Computed effects of mutations in a nanobody against the SecDF P1 head subdomain protein of Candidimonas

Target, SecDF P1 head subdomain domain-containing protein (possibly one domain of it): MATIVEFRLAQAQPANNLMPLPIGKRLFYYFPVPVLTGADLDWAVPRKTGQGQPFVHIKFNQKGAQRLAELTQRNKGRWLLITVNGNLEAGPRIGDPIDNGIIDMATNTDSEAARFAGELNGSVHRETSLR
Binder, starting nanobody (VHH) of 124 residues: QVQLQESGGGLVQAGGSLRLSCAASGRISSDSSIGWFRQAPGKEREFVATVGGDDDEIVYADFVKGRFTLSRDNAKNMVYLQMNSLKPEDTAVYYCGARDADYGDDIRVRGTYWGQGTQVTVSS

Modelled complex:
């Protein structure tokens, strides 16, 4: 029932204190401490582009958006790995800084977008005992 | 849909050997990876060895240090892990795992598949 969403930085080159993660034919190295979690999210919705490409529109809350802007400014060229309950689901590559608190994450099908959005939303407000 | 089934686990004395087998059924894309992971009590599941979909490039975790060898029989959709010089710290549940993903600029995971696991216990 509880959904745990975590965001971790990763890169293609090994370094001290990074953990190896095989993805397809490549070996990536990730920072073990999450840089963002489900607590930084506001909501997520499945959408399509005008050309029919499905994606998930991920909105961060105010604190999460500020953290996202800071980390994307400092980590260009790295990946932002997204796990749900420990399972890797996506890893957008960090390009230009994101200062609007929005990640659009392409998916292969409408069903994948709906499922991923549902998982992301399930991590929001899971326990309201602290901020 | 991919189904994975492990076999070959058991109890062995330190210094001994075991060979794990993973039978894969269903369609796996040529860009997928498949391999072995392990989880000891109270620890996170960790990578042991993997191989890419249609090439033979094998990647091993640093702790393996030549003691384990991954091999694959593509005709039978089988993946094997030969484990030699076993130590008590190798005691864990070993899982066959496969990840089907696109990894161009962005990483997009289509699916992650796990077997049920097979127990390996190394006694001193």
């Amino acid at each position: 029932m509880a959904t745990i969403v975590e965001f971790r930085l990763a890169q293609a080159q090994p370094a001290n204190n990074l953990m190896p993660l095989p993805i397809g034919k490549r070996l990536f190295y990730y920072f073990p401490v999450p840089v963002l979690t489900g607590a930084d999210l506001d909501w997520a919705v499945p959408r399509k582009t005008g050309q029919g490409q499905p994606f998930v529109h991920i909105k961060f809350n105010q604190k999460g958006a500020q953290r996202l802007a800071e980390l994307t400014q400092r980590n260009k060229g790295r990946w932002l790995l997204i796990t749900v309950n420990g399972n890797l689901e996506a890893g957008p590559r960090i390009g230009d800084p994101i200062d609007n608190g929005i990640i659009d994450m392409a998916t292969n099908t409408d069903s994948e977008a709906a499922r991923f959005a549902g998982e992301l939303n399930g991590s929001v407000h899971r326990e309201t005992s602290l901020r | 849909q991919v189904q994975l089934q492990e076999s070959g686990g058991g109890l062995v004395q330190a210094g001994g050997s075991l060979r794990l087998s993973c039978a894969a059924s269903g369609r796996i894309s040529s860009d997928s990876s498949i391999g072995w992971f392990r989880q000891a009590p109270g620890k996170e599941r960790e990578f042991v060895a993997t191989v890419g979909g249609d090439d033979d490039e094998i990647v091993y975790a640093d702790f393996v240090k030549g003691r384990f060898t991954l091999s694959r029989d593509n005709a039978k959709n089988m993946v094997y892990l030969q484990m030699n010089s076993l130590k008590p710290e190798d005691t864990a549940v070993y899982y066959c795992g496969a990840r089907d993903a696109d990894y161009g600029d962005d990483i997009r995971v289509r699916g992650t598949y796990w077997g049920q696991g097979t127990q390996v216990t190394v006694s001193s």

SecDF helps bacteria move proteins across the inner membrane. All structures and binding outcomes described here are computed predictions; none comes from an assay. Residues are numbered sequentially along each chain, not by an antibody scheme.

The site on the target combines strands and loops. One stretch runs from M19 to Y30 and holds a greasy patch (L21, P22, I23, L27, F28) interrupted by G24 and the basic pair K25 and R26. A second runs from N87 to R93, and W79 and the segment M105 to N108 complete the surface. In the starting model, the binder's CDR3 does most of the work. Its I107 sits against target I23, F28, W79 and G91 and pairs backbone to backbone with G91, while V109 pairs in the same way with E89. Binder Y103 covers I23, G24, K25 and R26, D105 forms a salt bridge with R93, and the D106 side chain hydrogen-bonds to the backbone of R93. From CDR2, T50 rests on P22 and V59 on L27; framework F47 lies against P20 and P22. The starting nanobody is the first reference.

The first mutant carries two CDR3 mutations, D102→E and R108→K. Predicted binding is essentially unchanged, and the starting design stays the reference. Residue 102 only grazes target N108 before and after. At 108, arginine lies against M105 and A106, whereas lysine makes only marginal contact there. Both mutations preserve charge, which may be why so little changes.

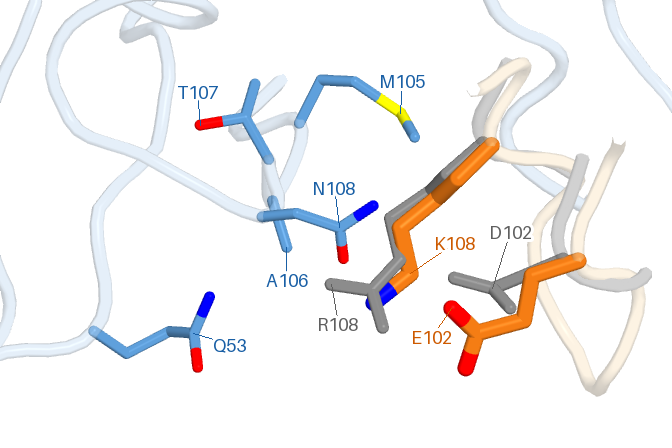
Close-up of R108→K and D102→E, with the old side chains gray, the new ones orange, and target residues Q53, M105, A106, T107 and N108 blue. Here and below, any dashes link polar atoms that lie close in one sampled model; the discussion ignores those that don't recur across predictions.

D106→G and R110→K, both in CDR3, make up the next mutant. Computed binding stays about level, so the reference does not change. D106 loses its contact with target P92 and its side-chain hydrogen bond to the backbone of R93, since glycine has no side chain to offer either. K110 holds N108 less firmly than R110 does. Elsewhere, binder E44 gains a salt bridge with target R8, which may offset part of the loss.

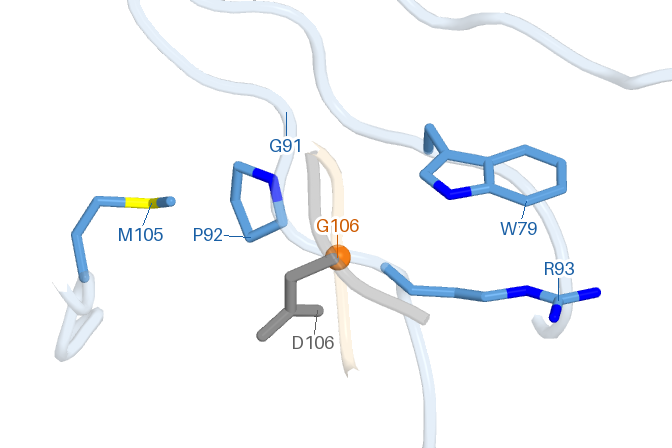
Close-up of D106→G near target residues W79, G91, P92, R93 and M105.

The third mutant joins G52→F in CDR2 to Y103→F in CDR3. Predicted binding is stronger, and this double mutant becomes the reference. G52 only brushes target K25, while F52 lies over P22, K25 and R26. At 103, losing the hydroxyl removes a hydrogen bond to the backbone of K25, but the ring still covers I23, G24 and R26 and now reaches F28. The added nonpolar surface plausibly helps, though the two mutations are not separated here.

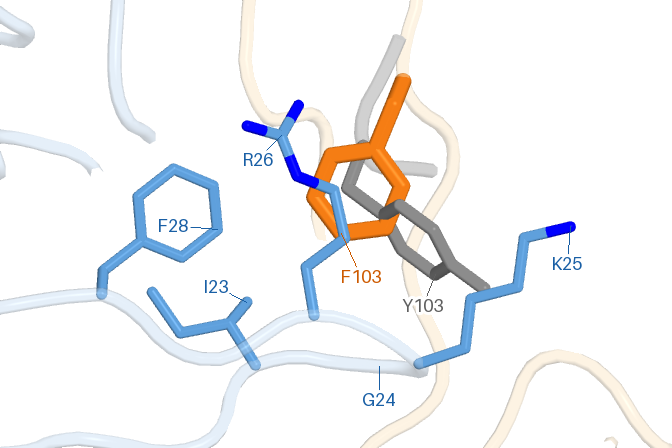
Close-up of Y103→F with target residues I23, G24, K25, R26 and F28.

A single mutation follows, F103→W in CDR3. Computed binding goes down sharply, and F103 is kept in the reference. F103 touches target I23, G24, R26 and F28; W103 touches only K25 and R26. Binder D54 and D105 gain salt bridges with K25 and R93, yet these do not rescue the prediction. Tryptophan is probably too large for the space that phenylalanine fills.

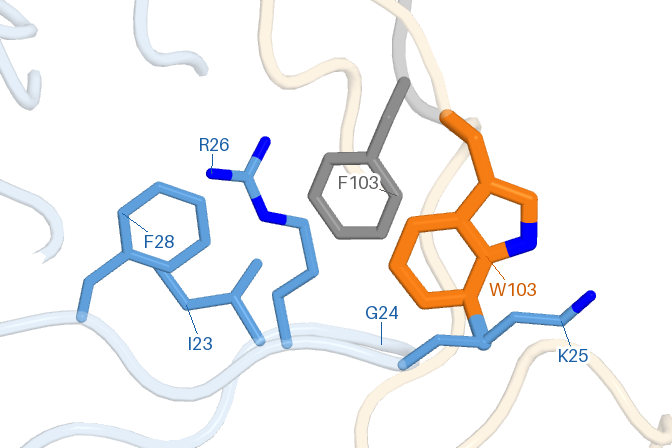
Close-up of F103→W with target residues I23, G24, K25, R26 and F28.

In the next mutant, D105→N and D106→Y change neighboring CDR3 residues. Predicted binding is weaker, and the reference stands. The backbone of D105 hydrogen-bonds to target W79, a bond missing in the mutant, where N105 just grazes R93. Y106 gives up the contact with P92 and the hydrogen bond to the backbone of R93, settling on M105 and A106 instead. Exchanging two acids for neutral residues beside basic R93 may contribute, but the pair cannot be untangled.

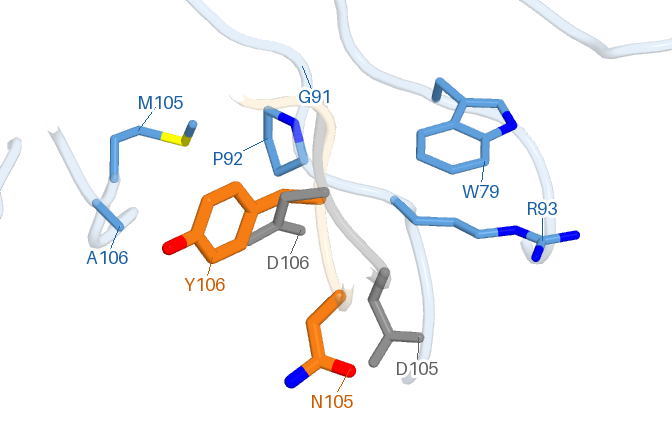
Close-up of D106→Y and D105→N with target residues W79, G91, P92, R93, M105 and A106.

S33→E in CDR1 is combined with F52→E in CDR2. Computed binding falls a long way; the reference keeps S33 and F52. E33 retains a side-chain hydrogen bond to the backbone of target G24 and adds contact with I23, but loses the backbone pairing with G24. E52 lies on G24 and K25, no longer on P22 and R26. A charged carboxylate is likely a poor substitute for an aromatic ring next to P22, even with K25 nearby, though S33→E may share the cost.

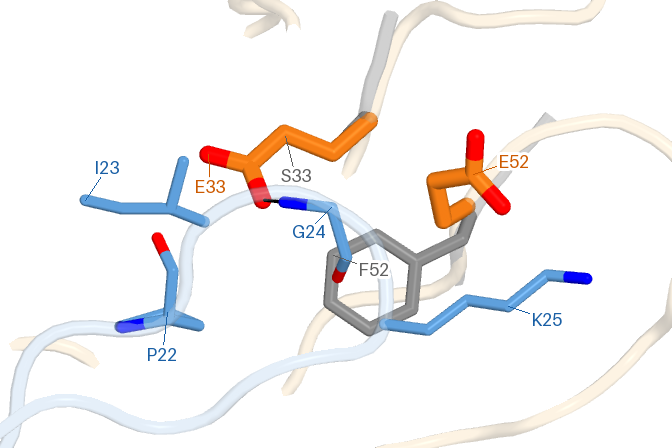
Close-up of F52→E and S33→E, with the old binder laid onto the new pose, near target residues P22, I23, G24 and K25.

S30→G in CDR1 and F103→Q in CDR3 come next. The prediction barely moves, and the reference is retained. Residue 30 just touches target K25 in either form. Q103 contacts K25 alone, giving up the I23, G24, R26 and F28 surface that F103 covers. Binder D105 gains a salt bridge with R93, and R108 regains contact with M105. The contacts do not clearly explain why so large a change at 103 costs so little.

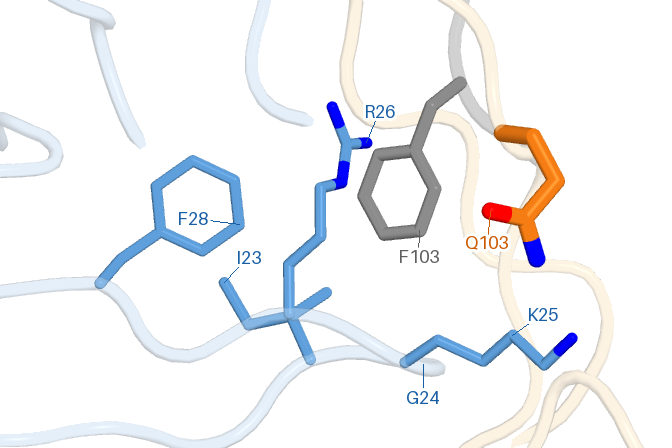
Close-up of F103→Q with target residues I23, G24, K25, R26 and F28.

The next mutant has one CDR3 mutation, R99→I. Predicted binding is stronger, and I99 enters the reference. The R99 side chain hydrogen-bonds to the backbone of target P22 and lies against I23 and L88. I99 gives up that bond but contacts L21, I23 and L88, and its backbone pairs with the backbone of G24. Binder F37 also gains contact with L21. A nonpolar side chain probably suits this greasy pocket better than a charged one.

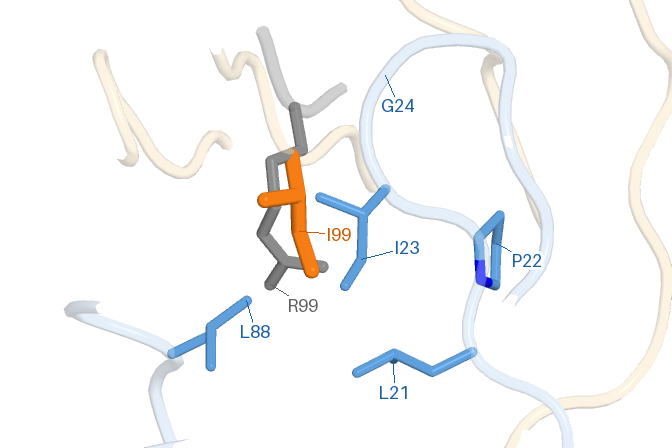
Close-up of R99→I with target residues L21, P22, I23, G24 and L88.

D102→F and D106→R are then tested together in CDR3. Computed binding drops steeply, leaving the reference as it is. F102 has no steady contact with the target, where D102 at least grazes N108. R106 still lies against P92 but loses the hydrogen bond to the backbone of R93, and the D105 backbone bond to W79 disappears too. Placing a positive charge near R93 is a plausible source of repulsion, although D102→F may also matter.

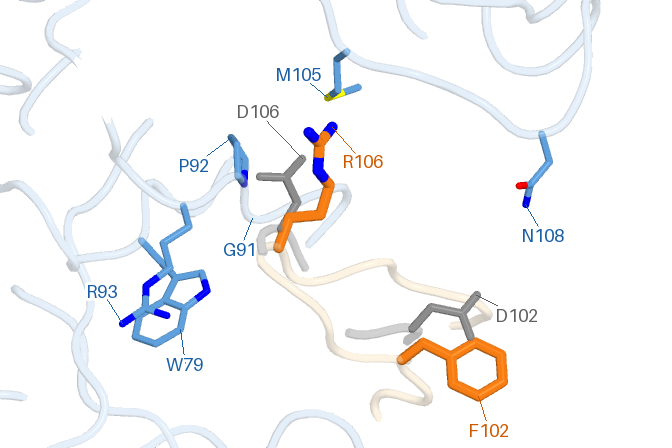
Close-up of D106→R and D102→F with target residues W79, G91, P92, R93, M105 and N108.

Two CDR1 mutations follow, S30→H and S33→Y. Predicted binding is much the same, and neither is carried forward. H30 loses the faint touch on target K25. S33 makes two bonds with G24, one through its backbone and one from its side chain to the backbone of G24; Y33 replaces both with a hydrogen bond to K25 and contact along that residue. The new interaction with K25 may roughly compensate for those lost at G24.

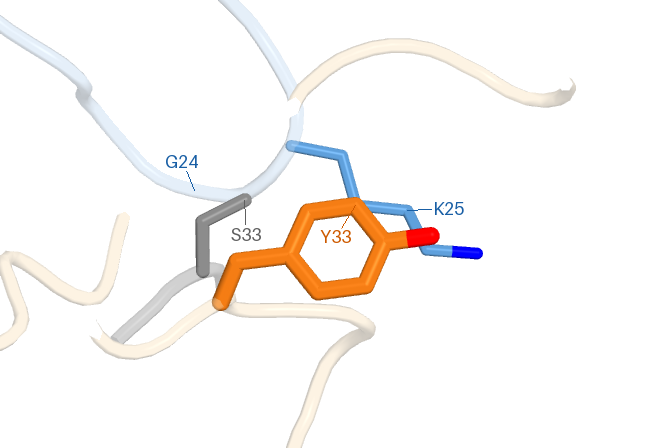
Close-up of S33→Y with target residues G24 and K25.

D54→E, in CDR2, is tested alone. Computed binding does not shift appreciably, and D54 remains in the reference. Neither the aspartate nor the glutamate has a steady target contact in this comparison. The charge is the same and only the length differs, so a small effect is unsurprising.

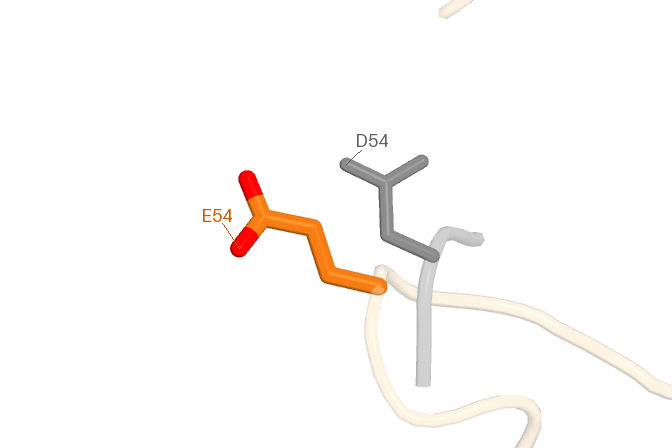
Close-up of D54→E, with no target residue close enough to be drawn.

The following mutant pairs E57→R in CDR2 with D100→E in CDR3. Computed binding goes up, and both mutations join the reference. E57 has no steady contact and R57 only skims target K25; residue 100 has none in either form. Elsewhere, binder D54 comes to rest on K25. These contacts do not account for the gain, and the two mutations cannot be credited separately.

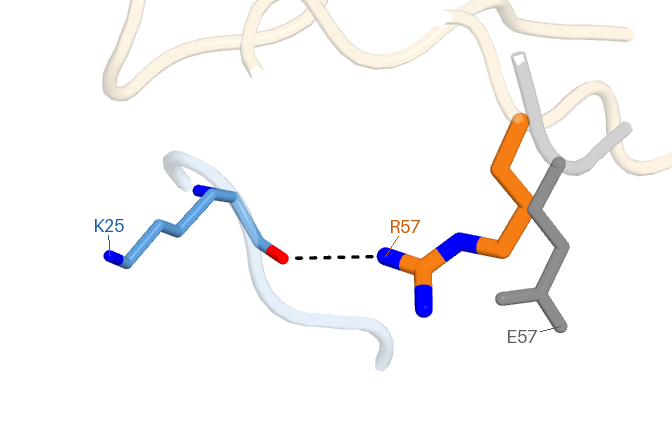
Close-up of E57→R with target residue K25.

R108→S, a single CDR3 mutation, returns to a position seen earlier. Predicted binding is nearly unaffected, and the reference still carries R108. The arginine lies against target A106 and N108, while the short serine has no steady contact. As lysine is also tolerated here, albeit alongside D102→E, this side chain seems to contribute little to the prediction.

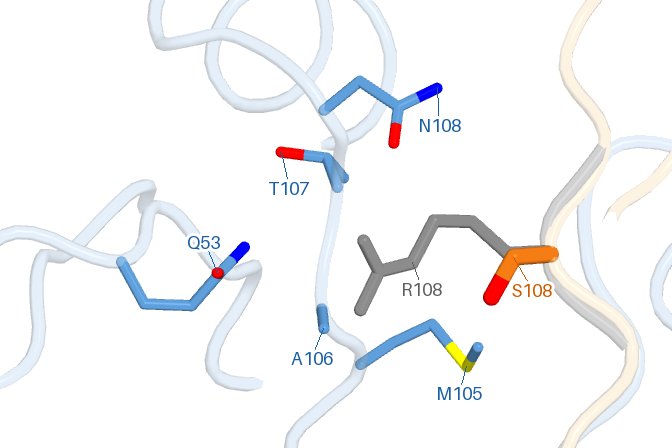
Close-up of R108→S with target residues Q53, M105, A106, T107 and N108.

D31→W in CDR1 is joined to I107→F in CDR3. Predicted binding is weaker, and the reference is unchanged. W31 loses the backbone pairing that D31 has with target K25. F107 keeps its pairing with G91 and touches more of the surface than I107, adding L81, L88 and A90. Binder S33 loses its backbone pairing with G24, and F103 loses contact with G24. Wider contact at 107 therefore does not bring stronger computed binding, and the cause remains unresolved between the two mutations.

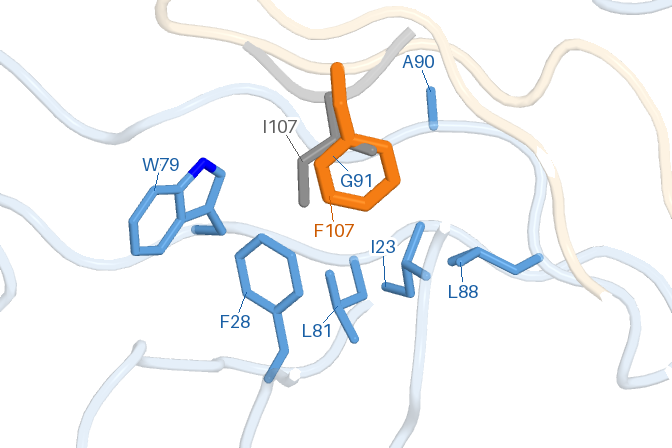
Close-up of I107→F with target residues I23, F28, W79, L81, L88, A90 and G91.

Next come D31→R in CDR1 and T50→I in CDR2. Computed binding holds roughly steady, so the reference stays put. R31 only grazes target K25, losing the backbone pairing there, while D54 gains a salt bridge with the same lysine. I50 rests on P22 just as T50 does, and its compact, nonpolar side chain is a reasonable match for proline. Contacts from F37 to L21 and from V59 to L27 are lost.

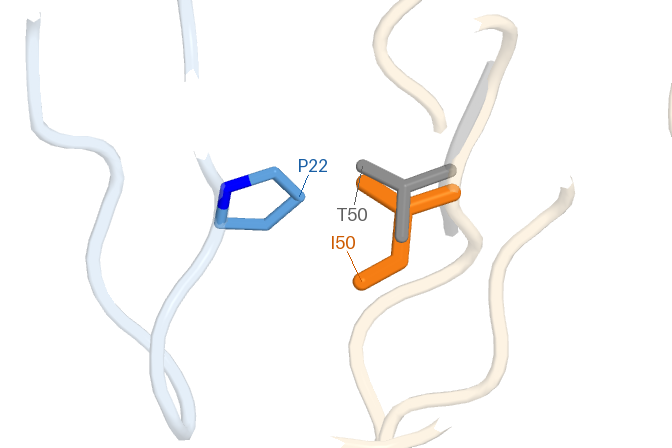
Close-up of T50→I with target residue P22.

T50→Q tests the same CDR2 position by itself. Predicted binding is weaker, and T50 is kept. Q50 still touches target P22, but the backbone pairings of D31 with K25 and S33 with G24 vanish, as does the contact of I99 with L88. Both pairings are also lost in the preceding mutant without a clear penalty, so they are not a sufficient explanation. The longer, polar glutamine may simply suit P22 less well.

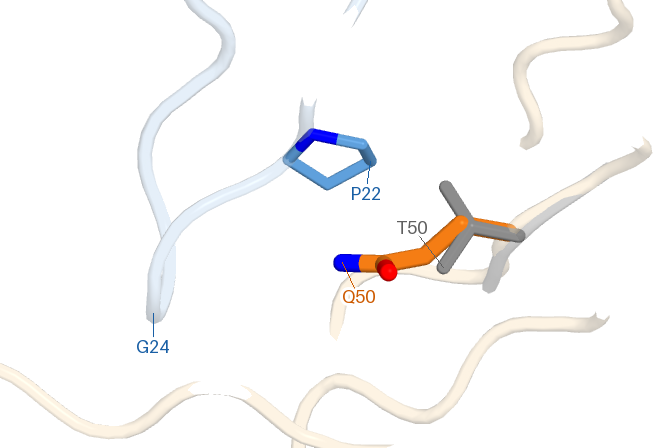
Close-up of T50→Q with target residues P22 and G24.

The best design overall is the reference formed with E57→R and D100→E. It differs from the starting nanobody by G52→F, E57→R, R99→I, D100→E and Y103→F, and its computed binding is much stronger.

Binder, final design: QVQLQESGGGLVQAGGSLRLSCAASGRISSDSSIGWFRQAPGKEREFVATVFGDDDRIVYADFVKGRFTLSRDNAKNMVYLQMNSLKPEDTAVYYCGAIEADFGDDIRVRGTYWGQGTQVTVSS

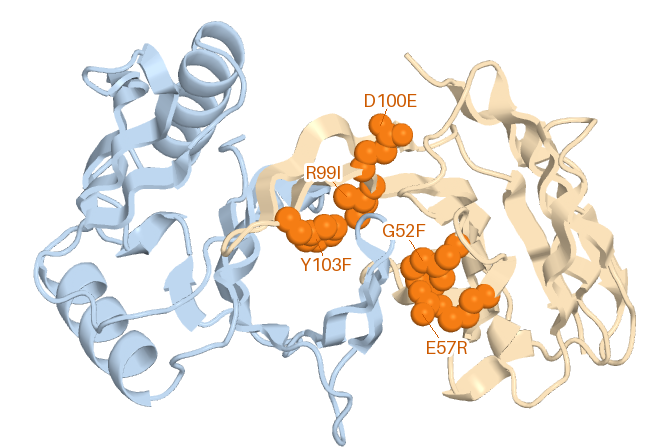
The whole final complex, with the target pale blue, the binder pale orange, and the side chains that differ from the start shown as orange spheres.

Taken together, the predictions favor a binder that covers the target's greasy strand with nonpolar side chains. Position 99 has the clearest support: isoleucine against L21, I23 and L88 is predicted to beat arginine. Phenylalanine at 52, over P22, K25 and R26, belongs to a favorable pair, and replacing it with glutamate belongs to a very unfavorable one. Position 103 accepts phenylalanine, and glutamine costs little in a double mutant, but tryptophan is best avoided. At 50, a compact threonine or isoleucine on P22 looks preferable to glutamine. I107 joins nonpolar contact to backbone pairing with G91, and enlarging it shows no benefit in the one pair tested.

Near R93, the predictions lean toward keeping D105 and D106. Glycine at 106 is tolerated, whereas tyrosine and arginine both appear in weaker pairs, so bulk or positive charge there is a risk. Position 33 can hold serine or tyrosine; glutamate is doubtful. Position 108 is permissive, with arginine, lysine and serine predicted to perform alike. The gain from E57→R with D100→E is worth keeping, but it offers no clear contact rule to copy.